# Fitting a nanobody to an acidic, helical site on a DUF1904 protein

The site on this DUF1904 domain-containing protein posed a mixed chemical problem. Its helices placed aspartates, glutamates and a lysine beside leucines, so a binder had to cover nonpolar surface without stranding charged groups away from water. The structures and binding effects described here were all computed rather than measured.

Target sequence: MPIIKFSGVTQQRVEEYAKKIDEIAELIVAKSENIMFIYEGSKIYPIKDGQSSIYISVEWMSRVDKEQLLTNHLVNFFKNDSDKVGVFFTDMNNKWYMNGNKIG

Starting nanobody: QVQLVESGGGLVQAGGSLRLSCAASGFTFTKGVMYWYRQAPGKEREWVAAITIKGGVIEYADSVKGRFTISRDNAKNTVYLQMNSLKPEDTAVYYCYVDSEGEYWGQGTQVTVSA

Modelled complex:
Amino acid sequence: MPIIKFSGVTQQRVEEYAKKIDEIAELIVAKSENIMFIYEGSKIYPIKDGQSSIYISVEWMSRVDKEQLLTNHLVNFFKNDSDKVGVFFTDMNNKWYMNGNKIG
Amino acid sequence: QVQLVESGGGLVQAGGSLRLSCAASGFTFTKGVMYWYRQAPGKEREWVAAITIKGGVIEYADSVKGRFTISRDNAKNTVYLQMNSLKPEDTAVYYCYVDSEGEYWGQGTQVTVSA
Repeated sequence: MPIIKFSGVTQQRVEEYAKKIDEIAELIVAKSENIMFIYEGSKIYPIKDGQSSIYISVEWMSRVDKEQLLTNHLVNFFKNDSDKVGVFFTDMNNKWYMNGNKIG
Repeated sequence: QVQLVESGGGLVQAGGSLRLSCAASGFTFTKGVMYWYRQAPGKEREWVAAITIKGGVIEYADSVKGRFTISRDNAKNTVYLQMNSLKPEDTAVYYCYVDSEGEYWGQGTQVTVSA
């Protein structure tokens, strides 16, 4: 159950990215219905030359071989929104519960 | 039984080109990711390029961007790696890898780029 959280980017851009859910699911070998996209209406500092960083957090059952693929896909999409697109991965380590059931 | 067979490796001078092929047999993949990896002598295996079977999404390692092109012929169940502007540091065994309803590795094909 990958959770992809977006900070420092507009809601519209996250919605546009989320429309690619089927190709993202194939890229990381996951089911589309198992991917969660979260828009955070937050600002990131510092702001330099009218620009701030974009921060993208990915929480998943760790897939080291997929990290660079997903990073490239994210950066390619958001590179025109910021010169600095950061992606950070966190292992769920079997601590993800949905409706009271452990799912990953 | 699923098998991946690489071909097209060989000896080439720097600046030259080679085209690698990886033919899959025993199963037709309808989704998933096909990769090229390489392993140079004394180094760890590294990712080179990837293509999704259904969506056609393509990704490259920074070291090969602009020089290598991955492609796929779904009708032939085959992935290709066109390698242009080859450098001595591209010398390695190149492996085909598929992550779909399982993980499958080919035997590898040797690419040697002489100065």

Numbering ran sequentially along each chain, not by an antibody scheme. The starting nanobody served as the first lead, and each step edited the current lead.

## Step 1

Tyrosine went in place of Lys54 in CDR2, and isoleucine in place of Asp99 in CDR3. Lys54 had made a backbone hydrogen bond to target Glu26. Asp99 had touched target Val29 and formed a salt bridge with target Lys66, near the like-charged Asp65.

The short version for this pair: likely far worse binding. No reliable bound arrangement emerged. Losing the salt bridge may have mattered, but neither edit could be blamed alone.

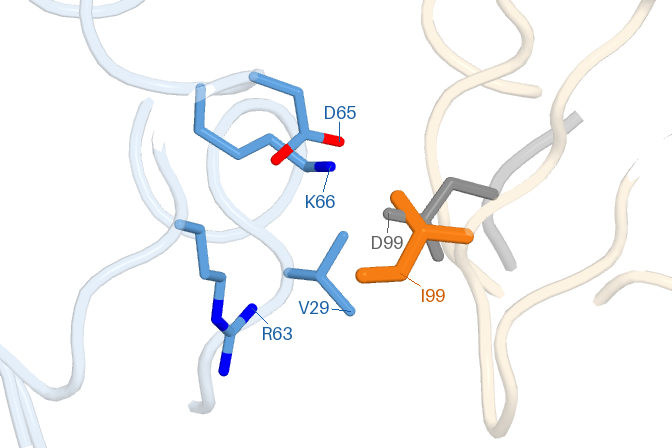
Isoleucine (orange) in place of Asp99 (gray), with target Val29, Arg63, Asp65 and Lys66 in blue. Here and below, any dashes link polar atoms that lie close in one sampled model; the text counts only contacts that most of the models share.

## Step 2

Aspartate went in place of Gly32, a CDR1 residue whose backbone had hydrogen-bonded to target Glu26. As modeled, the edit appeared to impair binding. The variant could not be placed with confidence, so its contacts offered no explanation.

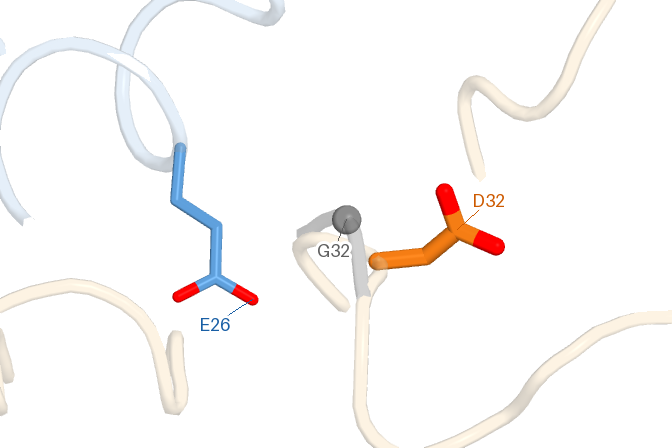
Aspartate in place of Gly32, overlaid on the earlier design's pose beside target Glu26.

## Step 3

CDR2 received threonine in place of Lys54 and lysine in place of Ile58. Lys54 had bonded through its backbone to target Glu26, while Ile58 had no lasting target contact.

For this binder, the pair was predicted to be roughly binding-neutral, and it was not kept. Thr54 retained the backbone bond and added packing and another hydrogen bond to Glu26, while Lys58 found no steady partner. The new bond may only have repaid the cost of displacing water.

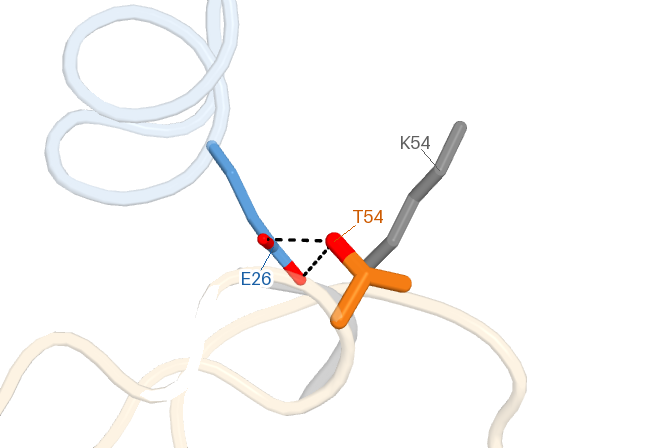
Threonine in place of Lys54, with target Glu26.

## Step 4

Tyrosine went in place of Gly55 in CDR2, which had offered only a backbone hydrogen bond to target Glu26. The short version for tyrosine: likely far better binding. This became the current lead.

Tyr55 kept that bond and lay against target Asp22, Glu23 and Glu26, while binder Thr52 gained a hydrogen bond to Glu26. Acidic side chains have nonpolar methylene groups behind their charged tips, and the broad ring probably covered surface that glycine had left bare.

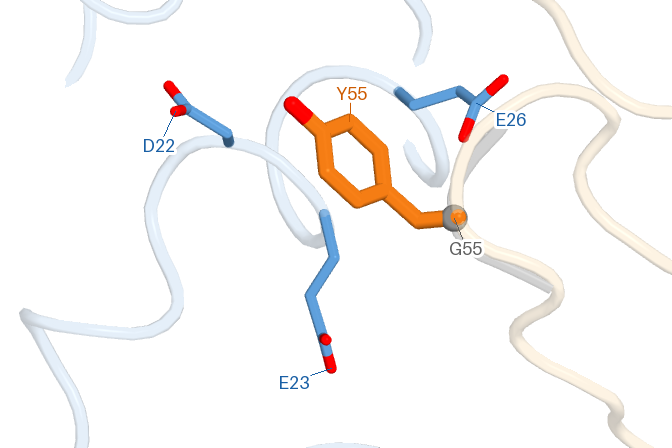
Tyrosine in place of Gly55, with target Asp22, Glu23 and Glu26.

## Step 5

Arginine went in place of Gly32, whose backbone had bonded to target Glu26. In the model, this appeared to weaken binding. Arg32 only grazed Glu26, and binder Asp99 lost contact with target Val29. Despite its complementary charge, the side chain may have disturbed how the loop sat.

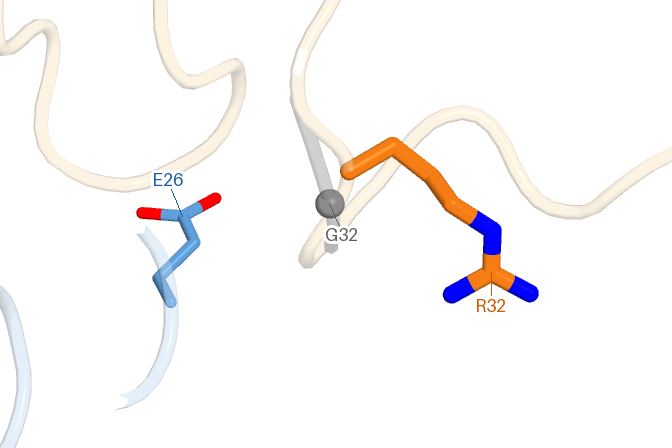
Arginine in place of Gly32, with target Glu26.

## Step 6

Arginine went in place of Tyr55, which had covered target Asp22, Glu23 and Glu26. For this binder, the edit was predicted to hinder binding severely.

Arg55 touched the same residues, kept the backbone bond and formed a salt bridge with Asp22. Elsewhere, binder Trp47 reached target Asn72, but binder Gly32, Glu59 and Asp99 lost contacts with target Glu26, Leu69 and Val29, respectively. A salt bridge apparently could not substitute for the ring's fit.

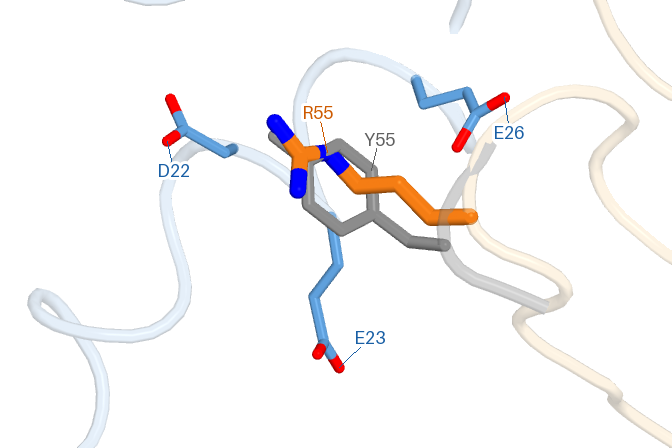
Arginine in place of Tyr55, with target Asp22, Glu23 and Glu26.

## Step 7

Phenylalanine in place of Tyr55 removed the hydroxyl from the ring resting on target Asp22, Glu23 and Glu26. The short version for phenylalanine: likely no change in binding. Phe55 made the same contacts, suggesting that the hydroxyl contributed little. The current lead kept tyrosine.

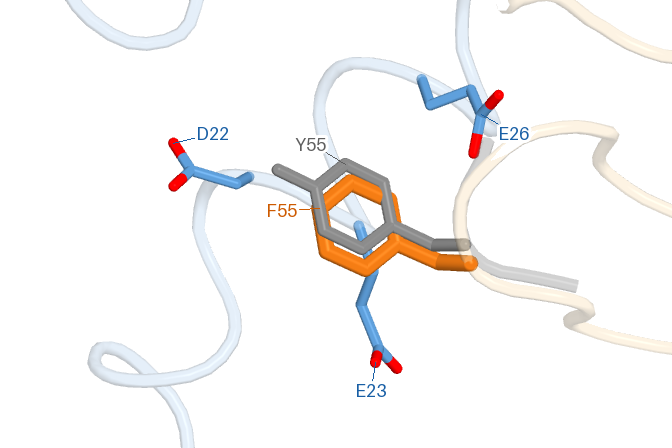
Phenylalanine in place of Tyr55, with target Asp22, Glu23 and Glu26.

## Step 8

Histidine went in place of Lys54, which had met target Glu26 through its backbone. The modeled edit appeared to impair binding. His54 preserved that hydrogen bond, so the contacts did not explain the decline.

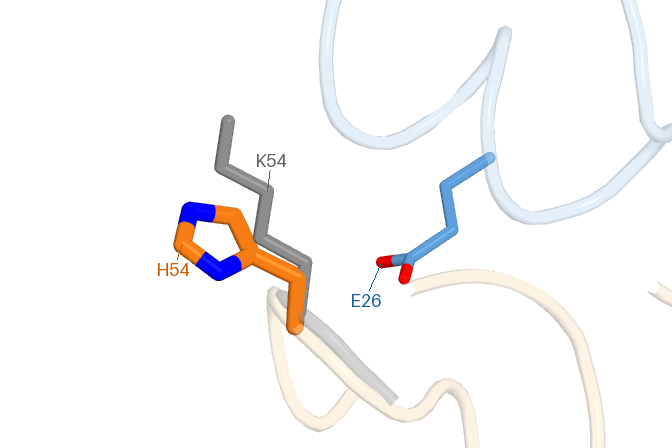
Histidine in place of Lys54, with target Glu26.

## Step 9

Leucine went in place of Lys54, and lysine in place of Glu103 in CDR3. Lys54 had made its backbone bond to target Glu26, and Glu103 had sat near the similarly negative target Asp65.

For this binder, the pair was predicted to help binding, and both edits entered the current lead. Leu54 kept the backbone bond. Lys103 formed a salt bridge with Asp65, though it lay near the target's positive Lys66, and binder Tyr97 gained a hydrogen bond to Asp65. Turning repulsion into attraction was a plausible reason, but neither edit was tested alone.

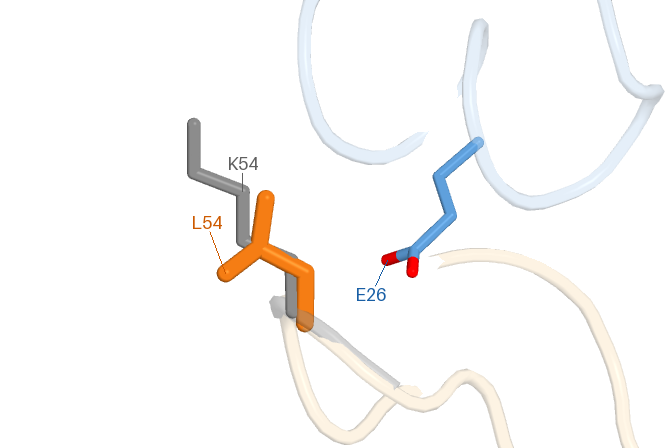
Leucine in place of Lys54, with target Glu26.

## Step 10

Methionine went in place of Tyr35 in CDR1. On the target, the tyrosine had touched Leu69 and hydrogen-bonded to Lys66 and the backbone of Asp65. The short version for methionine: likely better binding. It joined the current lead.

Met35 gave up those bonds and nestled against Lys66 and Leu69. Binder Asp99 gained packing against Lys66, while binder Val33 and Glu59 slipped off target Leu27 and Leu69, respectively. A flexible, nonpolar side chain may have suited the leucine and the lysine's hydrocarbon stem better than a rigid ring.

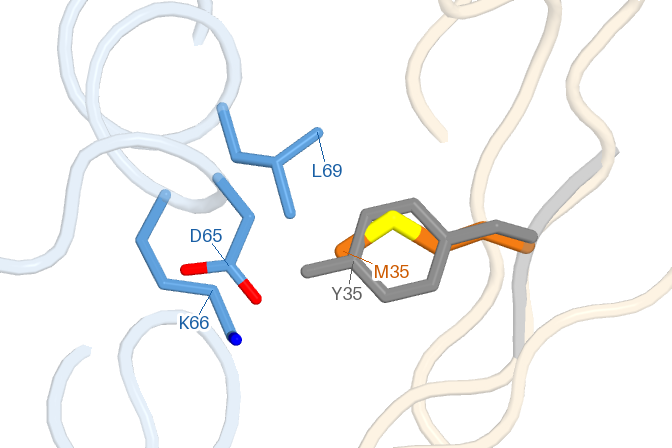
Methionine in place of Tyr35, with target Asp65, Lys66 and Leu69.

## Step 11

Asparagine went in place of Val57, a CDR2 residue that had leaned on target Glu23. As modeled, this appeared to weaken binding. Asn57 still touched Glu23 and added a hydrogen bond to it, which perhaps failed to offset the cost of stripping water from an amide.

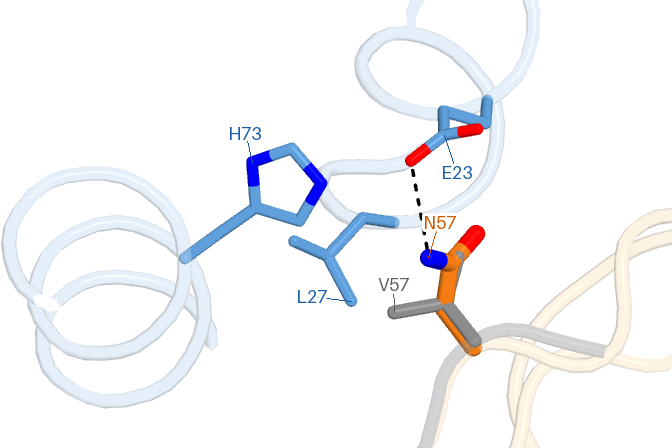
Asparagine in place of Val57, with target Glu23, Leu27 and His73.

## Step 12

Aspartate in place of Gly32 recurred, now in the current lead, where glycine still bonded to target Glu26. For this binder, the edit was predicted to hinder binding.

Asp32 lost the backbone bond and hardly reached Glu26. Binder Lys31, Val33 and Glu59 gained contacts with target Glu26, Leu27 and Leu69, respectively. Since arginine had also fared worse here, the added bulk seemed a likelier cause than charge alone.

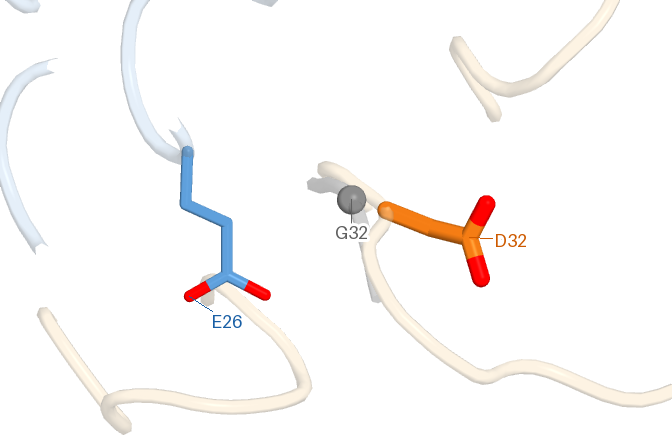
Aspartate in place of Gly32, with target Glu26.

## Step 13

Asparagine went in place of Gly32, and aspartate in place of Leu54. Both old residues had made backbone hydrogen bonds to target Glu26. The short version for this pair: likely worse binding.

Both bonds survived and binder Val33 reached target Lys66, but Asp54 pressed a negative charge against Glu26. That repulsion, the loss of glycine, or both could have been responsible.

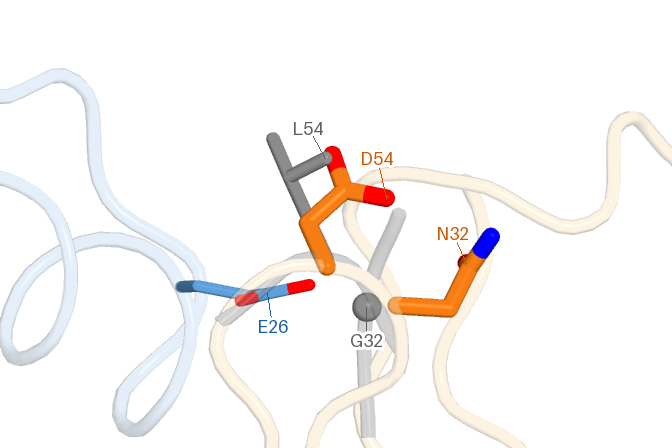
Aspartate in place of Leu54 and asparagine in place of Gly32, with target Glu26.

## Step 14

Lysine went in place of Tyr55, and tyrosine in place of Asp99. Tyr55 had covered target Asp22, Glu23 and Glu26, while Asp99 had touched target Val29 and paired with Lys66. Modeled together, the edits appeared to impair binding greatly.

Both new residues kept the old packing, but the salt bridge to Lys66 vanished, as did binder Gly32's bond to Glu26. Extra packing by binder Val33, Trp47 and Glu59 evidently did not compensate. The result resembled that for Arg55, though either edit could have contributed.

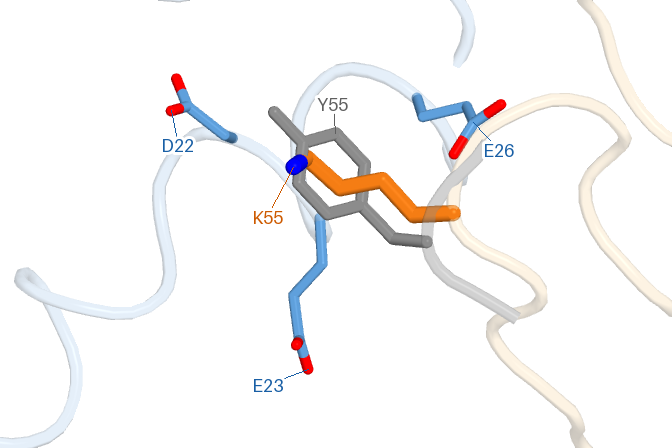
Lysine in place of Tyr55, with target Asp22, Glu23 and Glu26.

## Step 15

Isoleucine went in place of Gly32, the CDR1 backbone partner of target Glu26. For this binder, the edit was expected to hinder binding.

Ile32 kept the bond, and binder Lys31, Val33 and Glu59 gained packing, but framework Tyr60 lost a backbone hydrogen bond to target Asn72. With charged and nonpolar replacements both disfavored, glycine's small size or backbone freedom probably mattered.

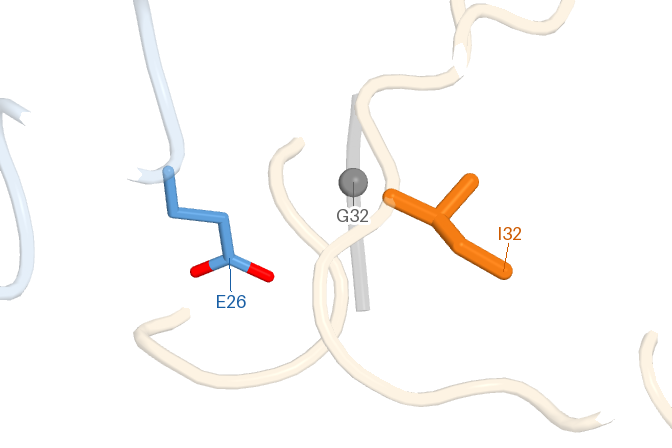
Isoleucine in place of Gly32, with target Glu26.

## Step 16

Phenylalanine again went in place of Tyr55, which still lay across target Asp22, Glu23 and Glu26. The short version for this edit: likely no change in binding. Phe55 reproduced those contacts, and binder Glu59 regained target Leu69. The ring again seemed sufficient, and tyrosine stayed.

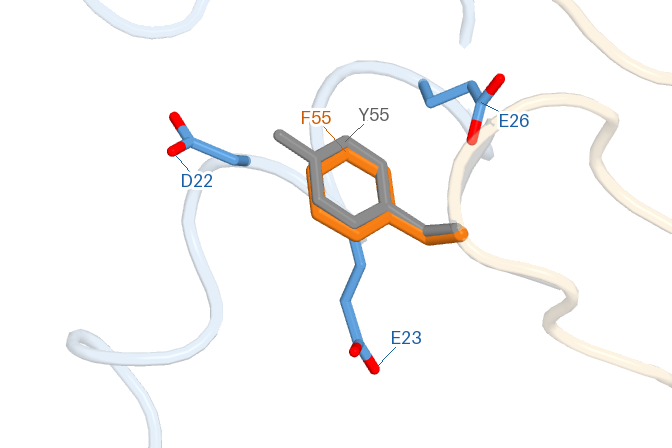
Phenylalanine in place of Tyr55, beside target Asp22, Glu23 and Glu26.

## Step 17

Proline went in place of Tyr55, which had supplied both packing on that acidic patch and a backbone bond to target Glu26. In the model, this appeared to weaken binding sharply.

Pro55 held no stable contact, and binder Thr52 lost its hydrogen bond to Glu26. Proline lacks a backbone NH and restricts loop shape, so it probably disrupted the grip on Glu26 besides removing the aromatic surface.

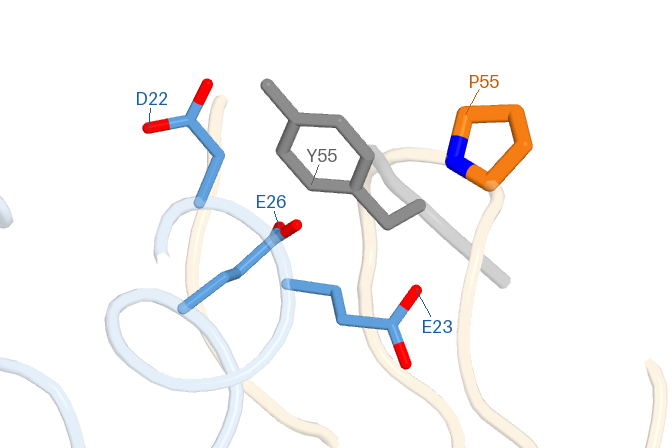
Proline in place of Tyr55, with target Asp22, Glu23 and Glu26.

## What the predictions favored

The best design was the lead from step 10, carrying Met35, Leu54, Tyr55 and Lys103. It was predicted to bind far better than the start, with a confidently modeled interface.

Final nanobody: QVQLVESGGGLVQAGGSLRLSCAASGFTFTKGVMMWYRQAPGKEREWVAAITILYGVIEYADSVKGRFTISRDNAKNTVYLQMNSLKPEDTAVYYCYVDSEGKYWGQGTQVTVSA

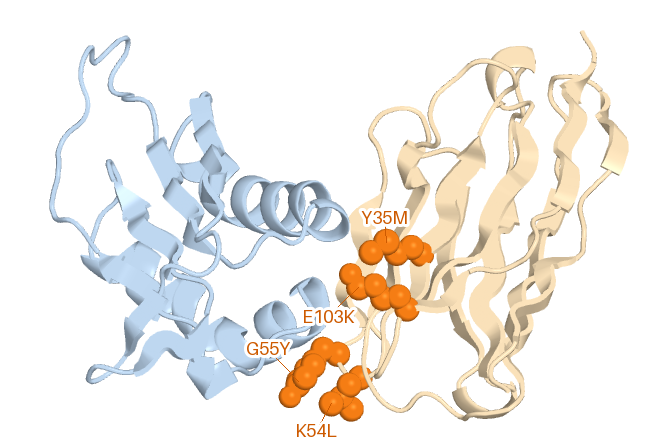
The final complex, with the target pale blue, the binder pale orange and side chains differing from the start as orange spheres.

The predictions favored a binder that held target Glu26 through Thr52 and the backbones of Gly32 and residues 53 to 55. The clearest gain came from an aromatic ring at binder position 55, with tyrosine and phenylalanine about equal. Around target Leu69, they favored nonpolar packing from binder Met35, alongside the unchanged Trp47 and Ala50. Binder Asp99 and Lys103 supplied opposite charges for target Lys66 and Asp65, although neither contribution was isolated.

The predictions argued against replacing binder Gly32, and against arginine or proline at 55, histidine at 54 and asparagine at 57. On this acidic site, an added positive charge or hydrogen bond did not reliably improve computed binding, and side-chain fit appeared to matter more.